Researcher: How can a small helical binder cover exposed aromatic rings and methionines while satisfying the charges and backbone groups around them? That is the problem posed by this site on a Streptomyces antitoxin SocA-like Panacea domain-containing protein.

The target is: MLGTIQRLILRTYWAAAKRSYQNGQYADYGSPDWCALPLEDPRKMAGMVAFAELWRRYGDEIAEDLNRQLAHPEPLWQRATPEAFAKVARQFQQQRREAA

The starting binder is: MSKDEKIIKQNLKQLEEALEIVKNAPKDFSKMKLEVLDLLEALIEHMEFRVKMNPDLKQFAEIIKILKKKIKKLKEKVEEEKEEEEEE

The two are predicted to dock like this:
């Protein structure tokens, strides 16, 4: 009984989250707006999907770059927040577009 | 508690909730389960990176490690469910 309702909720939610991501309708993962969204809002999951794509594509490259900077005295952890990471990943993305 | 600690704590709570949903989802949802698990894997990897970069987050290292193992095990289980579904 509840399993049938759970199936409908899961399919509808995941489909809505993917659609929201594809349409650019999401809050940036880790931002104040994202943190304020309830888990049931598809824009929350869509923001996580968007961030996961940036991490998968640029994560190794950016993490390597930050590890090389560990000798610097400034607090590098501020650069590892989801907002800071996404900003750097978008800059990498734009630089590659401009180099083309 | 710092802003970064509050964010990672909320992220971990939501990751655990999503993982429970996947664990309890029916076997014929294998494709959706794998898509969600891939998402959670990416997020937990980033959390590992955050803990590496910020010593104030060391308290979360153990739970992150446990969740990463749970995600990996559940992916293996879902792949087995997918193979069984296709055989029928």
């Amino acid at each position: 009984m509840l399993g049938t309702i759970q199936r409908l909720i899961l399919r509808t939610y995941w489909a809505a989250a993917k659609r929201s991501y594809q349409n650019g309708q999401y809050a940036d993962y880790g931002s104040p707006d994202w943190c304020a969204l309830p888990l049931e809002d598809p824009r929350k999951m869509a923001g996580m999907v968007a961030f996961a794509e940036l991490w998968r594509r640029y994560g190794d490259e950016i993490a390597e770059d930050l590890n090389r900077q560990l000798a610097h005295p400034e607090p590098l952890w501020q650069r590892a927040t989801p907002e800071a990471f996404a900003k750097v990943a978008r800059q990498f993305q734009q630089q590659r577009r401009e180099a083309a | 508690m710092s802003k970064d600690e509050k964010i990672i704590k909320q992220n971990l709570k939501q990751l655990e909730e999503a993982l429970e949903i996947v664990k309890n989802a029916p076997k014929d949802f294998s494709k959706m389960k794998l898509e969600v698990l891939d998402l959670l894997e990416a997020l937990i990897e980033h959390m590992e990176f955050r803990v590496k970069m910020n010593p104030d987050l060391k308290q979360f290292a153990e739970i992150i490690k446990i969740l990463k193992k749970k995600i990996k095990k559940l992916k293996e289980k879902v792949e087995e469910e997918k193979e069984e579904e296709e055989e029928e």

Modeller: All structures and outcomes here are computed, not measured. The binder presents two helices and their connecting loop, and each round is compared with the best design so far.

Researcher: What happens with H46W and F49E?

Modeller: In the second helix, H46 touches target F51, W55 and P82 and hydrogen-bonds to the A80 backbone; F49 lies against target W55, A63, L66 and A80. The variant is a poorer predicted binder, with no reliable pose. Bulk at 46 or charge in a nonpolar patch could be responsible.

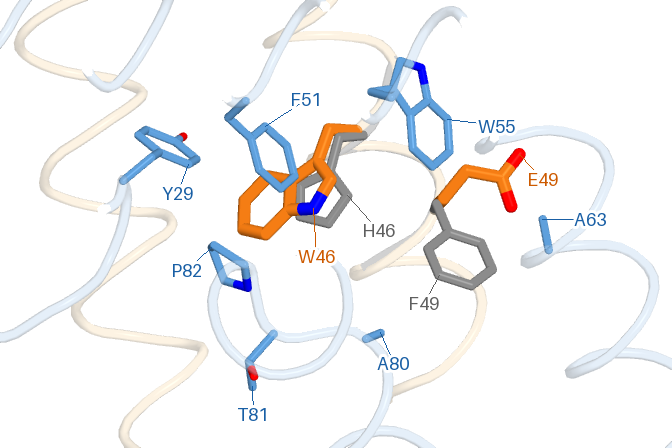
H46W and F49E overlaid on the earlier pose near target F51 and W55, with old side chains gray, new ones orange and target residues blue. Dashes in these pictures mark polar contacts in a single prediction; only those that persist from model to model count as bonds in the text.

Researcher: And K3Q with E17F?

Modeller: In the first helix, K3 grazes target E83 and E17 meets target L39. The modelled interaction gets stronger, so both carry forward. Q3 hydrogen-bonds to the target's G30 backbone, while F17 covers target Y13 and L39, a surface that probably suits a ring better than a carboxylate.

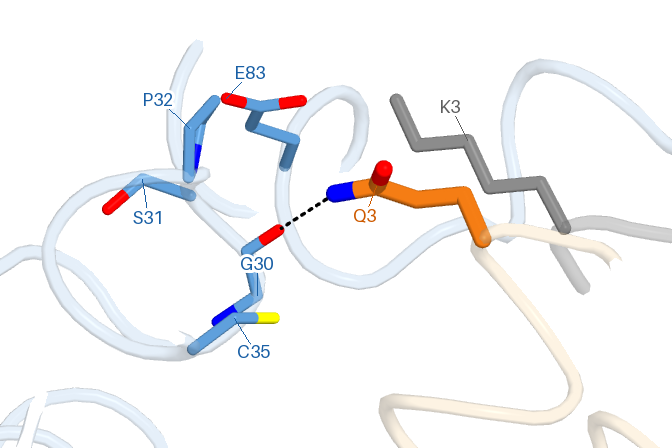
K3Q beside target G30, S31 and P32.

Researcher: What about Q10N and R50H?

Modeller: Q10 touches target W34, C35 and K44, hydrogen-bonding to K44 and the C35 backbone; R50 skims target W77 and A80 to P82. The pair is predicted to bind more tightly and is kept. N10 retains only the K44 hydrogen bond and H50 stays peripheral, so the contacts leave the gain unexplained.

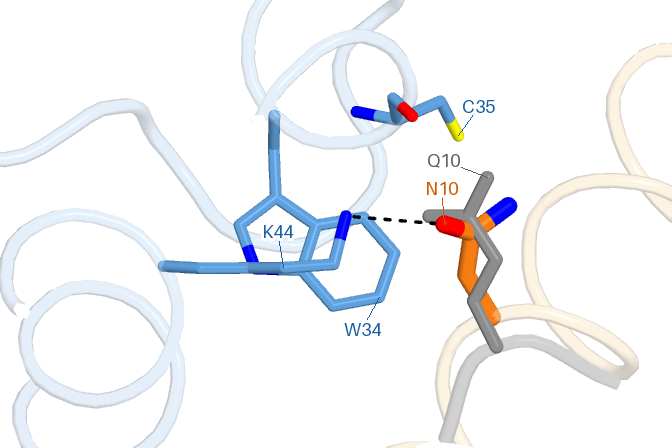
Q10N among target W34, C35 and K44.

Researcher: Next, N10W with L39M?

Modeller: N10 holds target K44, and the binder's L39, in the second helix, sits against target W14, M45 and V49. The modelled interaction gets much weaker. W10 loses K44, while M39 leaves target W14 and reaches M48 and A52. Either loss could matter.

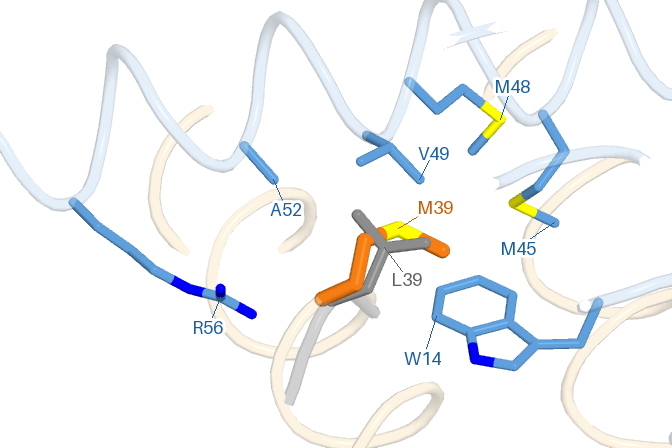
L39M among target W14, M45, M48 and V49.

Researcher: How do D4L and I21L fare?

Modeller: At opposite ends of the first helix, D4 brushes target W77 and T81, and I21 contacts target I9, L10 and Y13. This is a far poorer predicted binder. L4 rests on target T81 and L21 loses target I9, small shifts that hardly explain the drop.

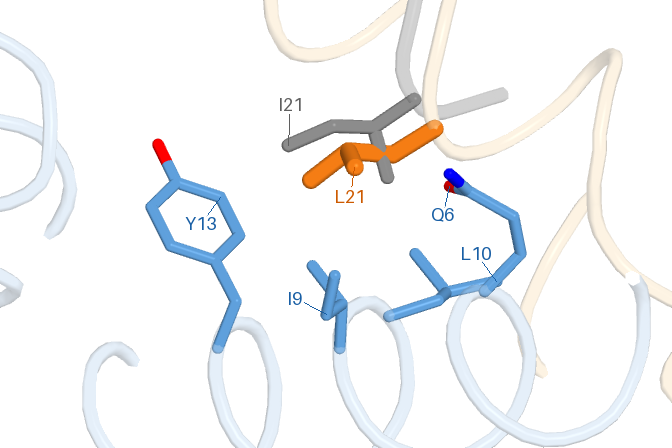
I21L near target I9, L10 and Y13.

Researcher: Suppose Q3W comes with H50F?

Modeller: Q3 bonds to the target's G30 backbone and touches P32; H50 lightly meets target A80, T81 and P82. The swaps are predicted to be damaging. Both rings add packing and the G30 bond survives, but binder I7 loses target Y29, perhaps because the extra bulk shifts the fit.

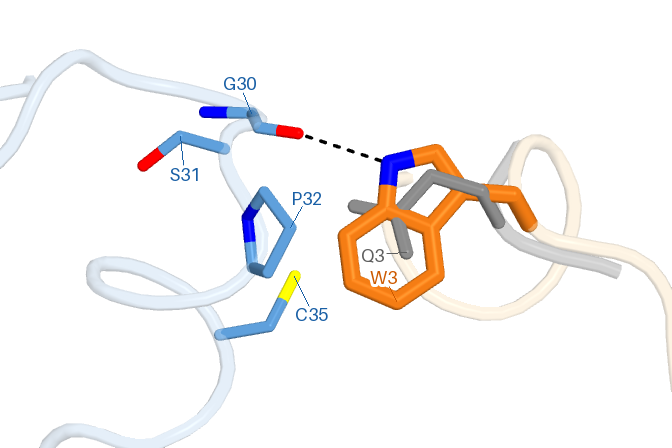
Q3W beside target G30, S31, P32 and C35.

Researcher: And Q3F with D4N?

Modeller: These replace the glutamine at target G30 and the aspartate near target T81. Predicted binding is far weaker, and the placement is uncertain. Phenylalanine offers no side-chain hydrogen bond and asparagine removes a charge; either might contribute.

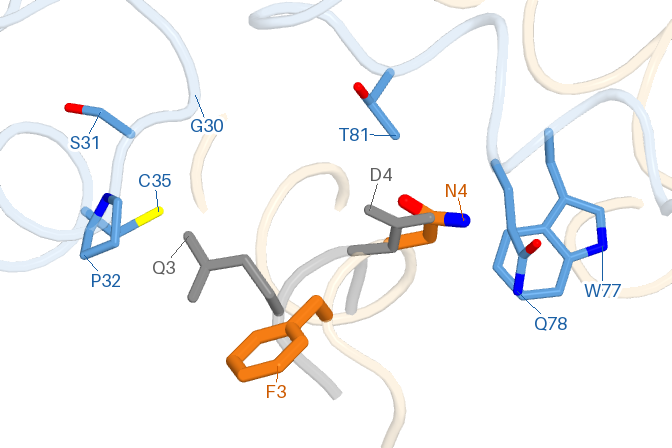
Q3F and D4N near target G30, P32, W77 and T81.

Researcher: What do N11V and F17I do?

Modeller: N11 hydrogen-bonds to target Y29, and F17 covers target Y13 and L39. They are predicted to be very damaging, leaving no trustworthy pose. Valine cannot make that bond, and both new residues branch close to the backbone, which may suit this helix poorly.

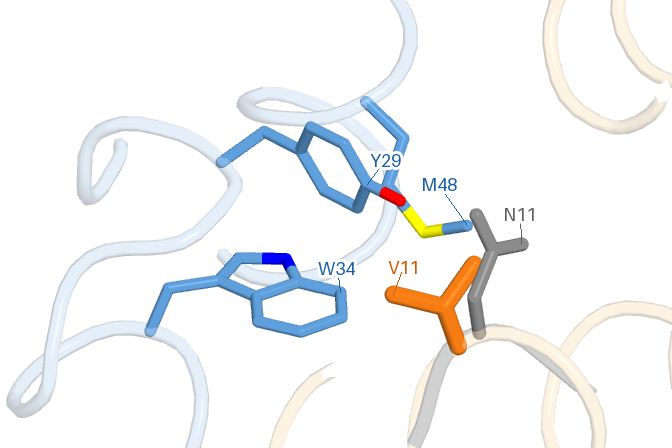
N11V overlaid on the earlier pose near target Y29 and W34.

Researcher: How about D4Y and F29R?

Modeller: D4 has little contact, whereas F29, in the loop, lies on target R7, L10 and R11. The modelled interaction gets weaker. Y4 gains a hydrogen bond to the target's R79 backbone, but R29 keeps only target R7, where like charges probably repel.

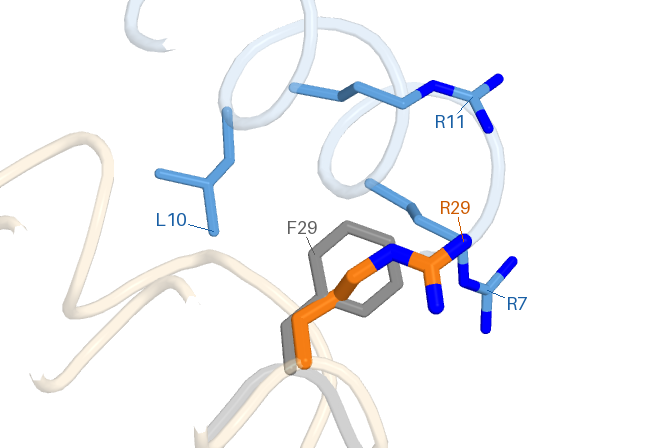
F29R beside target R7, L10 and R11.

Researcher: And F29L with H50L?

Modeller: Again F29 starts on those three target residues, with H50 at the margin. The pair is predicted to be tolerated, with about the same result, and is not adopted. L29 keeps all three contacts and L50 just grazes target A80, suggesting that nonpolar character at 29 matters more than a ring.

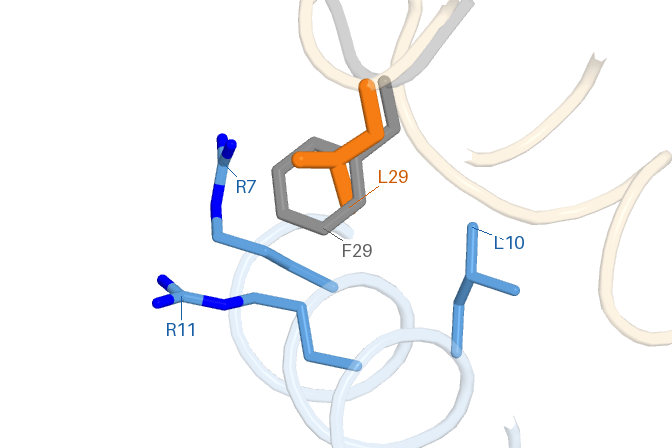
F29L beside target R7, L10 and R11.

Researcher: What follows from P26I and E35D?

Modeller: Loop residue P26 touches target G3, Q6 and R7. E35, in the second helix, hydrogen-bonds to target W14 and forms a salt bridge with K18. The variant is predicted to bind far more weakly and has no dependable pose. Aspartate may fall short of those partners, or the loop may need proline's rigidity.

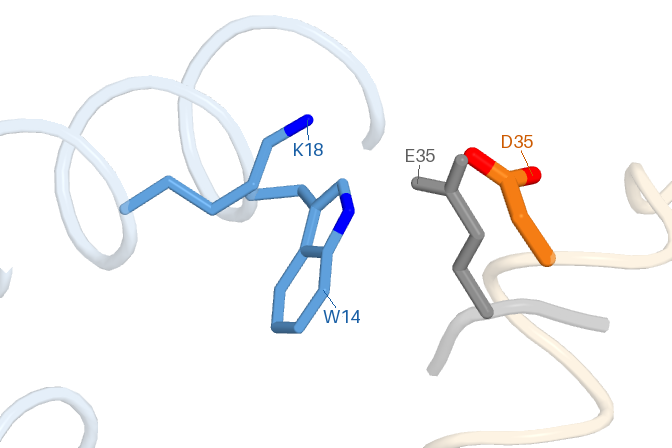
E35D overlaid on the earlier pose near target W14 and K18.

Researcher: Now I21W and E45I?

Modeller: I21 fits against target I9, L10 and Y13, while E45, in the second helix, meets target W55. The modelled interaction gets much weaker, with no settled placement. Tryptophan may crowd its site, though losing the glutamate could also matter.

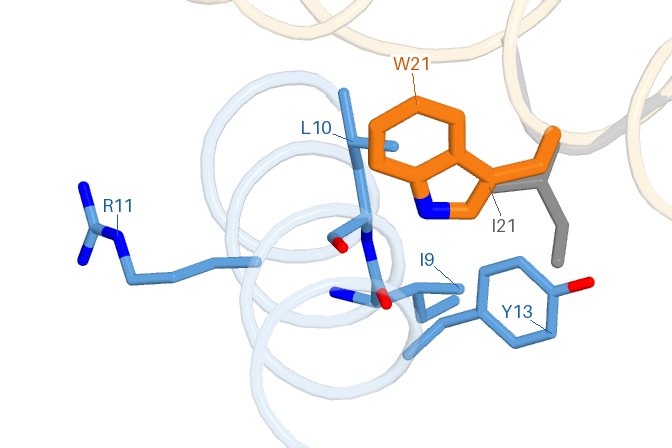
I21W overlaid on the earlier pose near target I9, L10 and Y13.

Researcher: What of A18S and F49Y?

Modeller: A18 touches target Y13, and F49 occupies the patch by target W55 and A63. A far poorer predicted binder results, its pose unresolved. Each swap adds a hydroxyl at a nonpolar contact, where shedding water is probably costly.

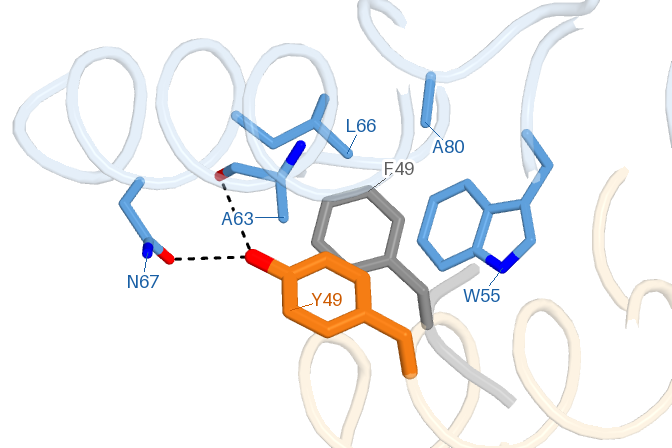
F49Y among target W55, A63, L66 and A80.

Researcher: And D4L with E45R?

Modeller: D4 skims target W77 and T81; E45 leans on target W55. The combination is predicted to be very damaging, and no convincing pose emerges. Removing two acids and adding a base might be unfavorable near the target's arginines.

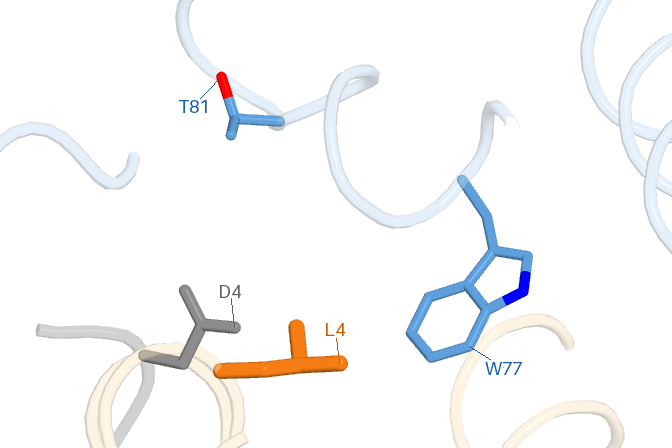
D4L near target W77 and T81.

Researcher: What happens with Q14E and E35N?

Modeller: Q14, midway along the first helix, hydrogen-bonds to target Y13 and the L39 backbone and touches M45 and M48. E35 holds target W14 and K18. The binder is predicted to bind far more weakly. Its pose changes, with E14 pairing with target K44 and N35 leaving both partners. Glutamate cannot donate hydrogen bonds and asparagine cannot form a salt bridge, so both anchors are plausibly compromised.

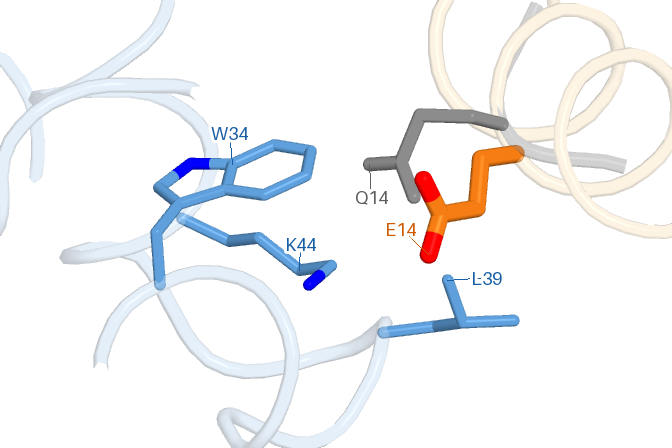
Q14E near target W34, L39 and K44, with the old binder overlaid on the new pose.

Researcher: How do K13P and F17R turn out?

Modeller: K13 scarcely reaches target L39, which F17 covers along with Y13. The modelled interaction gets far weaker, and the pose is doubtful. Proline probably disrupts the first helix, and arginine brings charge to a nonpolar contact.

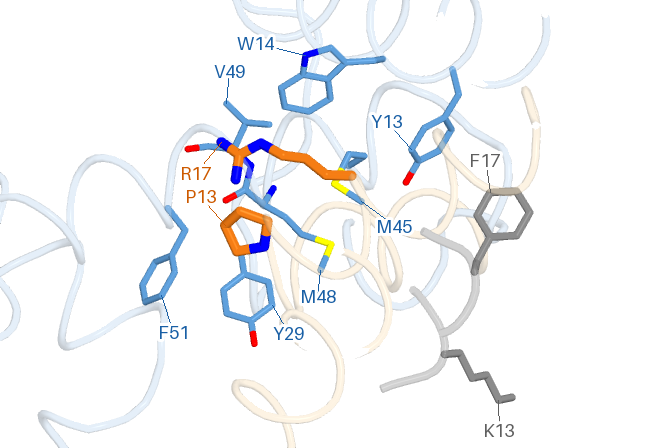
F17R and K13P overlaid on the earlier pose near target Y13, W14 and M45.

Researcher: And Q14R with V36Y?

Modeller: Q14 bridges target Y13 and L39; V36, in the second helix, rests on target W14. The variant is a much poorer predicted binder, lacking a credible pose. Both replacements are larger and may not fit.

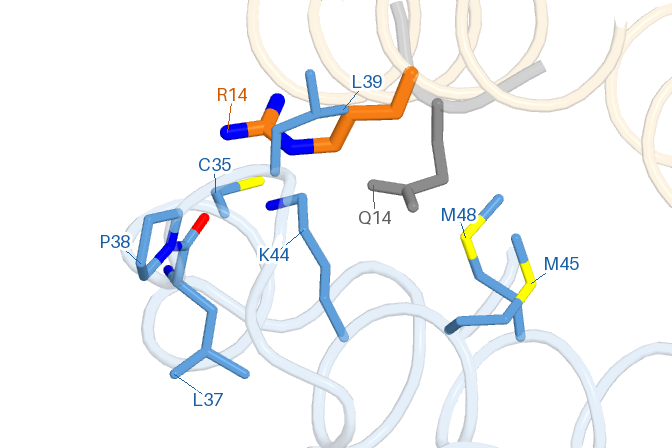
Q14R overlaid on the earlier pose near target L39, K44 and M45.

Researcher: What about I7T and I21L?

Modeller: In the first helix, I7 touches target Y29, G30 and P82, and I21 meets target I9, L10 and Y13. The pair is predicted to be advantageous and becomes the best design so far. T7 adds a hydrogen bond to the target's G30 backbone, and Q3 gains one to S31, while L21 keeps target I9 and Y13. These bonds may explain the gain. Since I21L appears here too, its earlier poor showing may owe more to D4L.

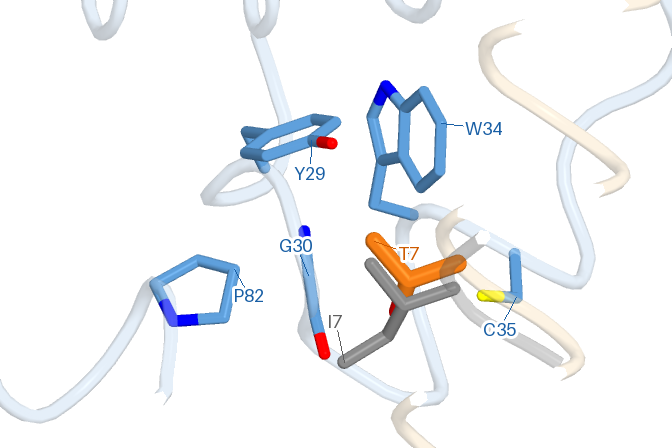
I7T near target Y29, G30 and P82.

Researcher: And M32A with L43W?

Modeller: In the second helix, M32 spans target L10, R11 and W14, and L43 contacts target M48 and A52. Predicted binding becomes far weaker, with no firm pose. Alanine may leave a gap, and tryptophan may overfill its space.

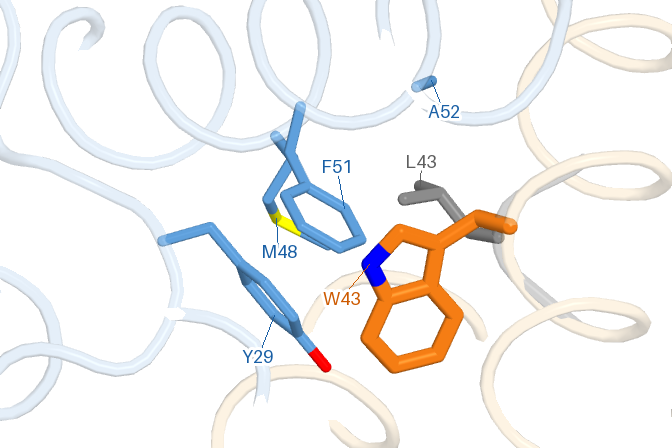
L43W overlaid on the earlier pose near target M48, F51 and A52.

Researcher: Which design comes out best overall?

Modeller: The one carrying K3Q, I7T, Q10N, E17F, I21L and R50H. It is a far better predicted binder than the start, with a confidently modelled interface.

Its sequence is: MSQDEKTIKNNLKQLEFALELVKNAPKDFSKMKLEVLDLLEALIEHMEFHVKMNPDLKQFAEIIKILKKKIKKLKEKVEEEKEEEEEE

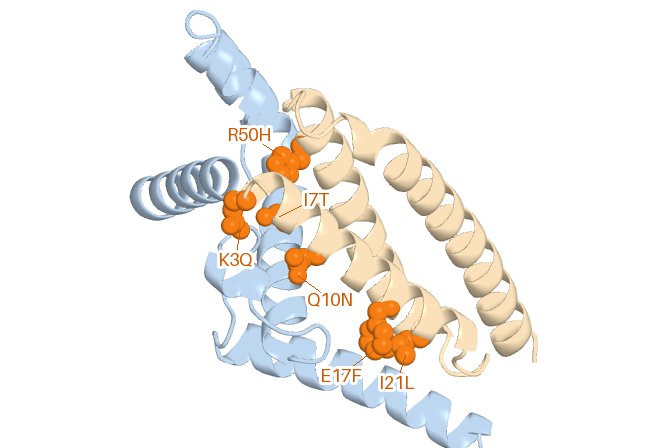
The final complex, with the target pale blue, the binder pale orange and side chains changed from the start as orange spheres.

Researcher: So what does this target want?

Modeller: Swaps came in pairs, so single-position preferences are inferences. The predictions favor neutral hydrogen-bonding side chains along the first helix: Q3 and T7 for the target backbone around G30, N10 for target K44, N11 for target Y29, and Q14 for target Y13 and L39. Beside them, F17, A18 and L21 give target Y13 nonpolar cover.

In the loop, they favor proline at 26 and phenylalanine or leucine at 29, near target R7. Along the second helix, M32, V36, L39, L43, H46 and F49 cover the surface from target W14 to W55, while E35 reaches target W14 and K18.

They disfavor oversized rings in snug positions, charges or hydroxyls at nonpolar contacts, arginine facing target R7, and proline within the first helix. Every variant replacing D4 is also a poorer predicted binder, so even that lightly touching acid looks worth keeping.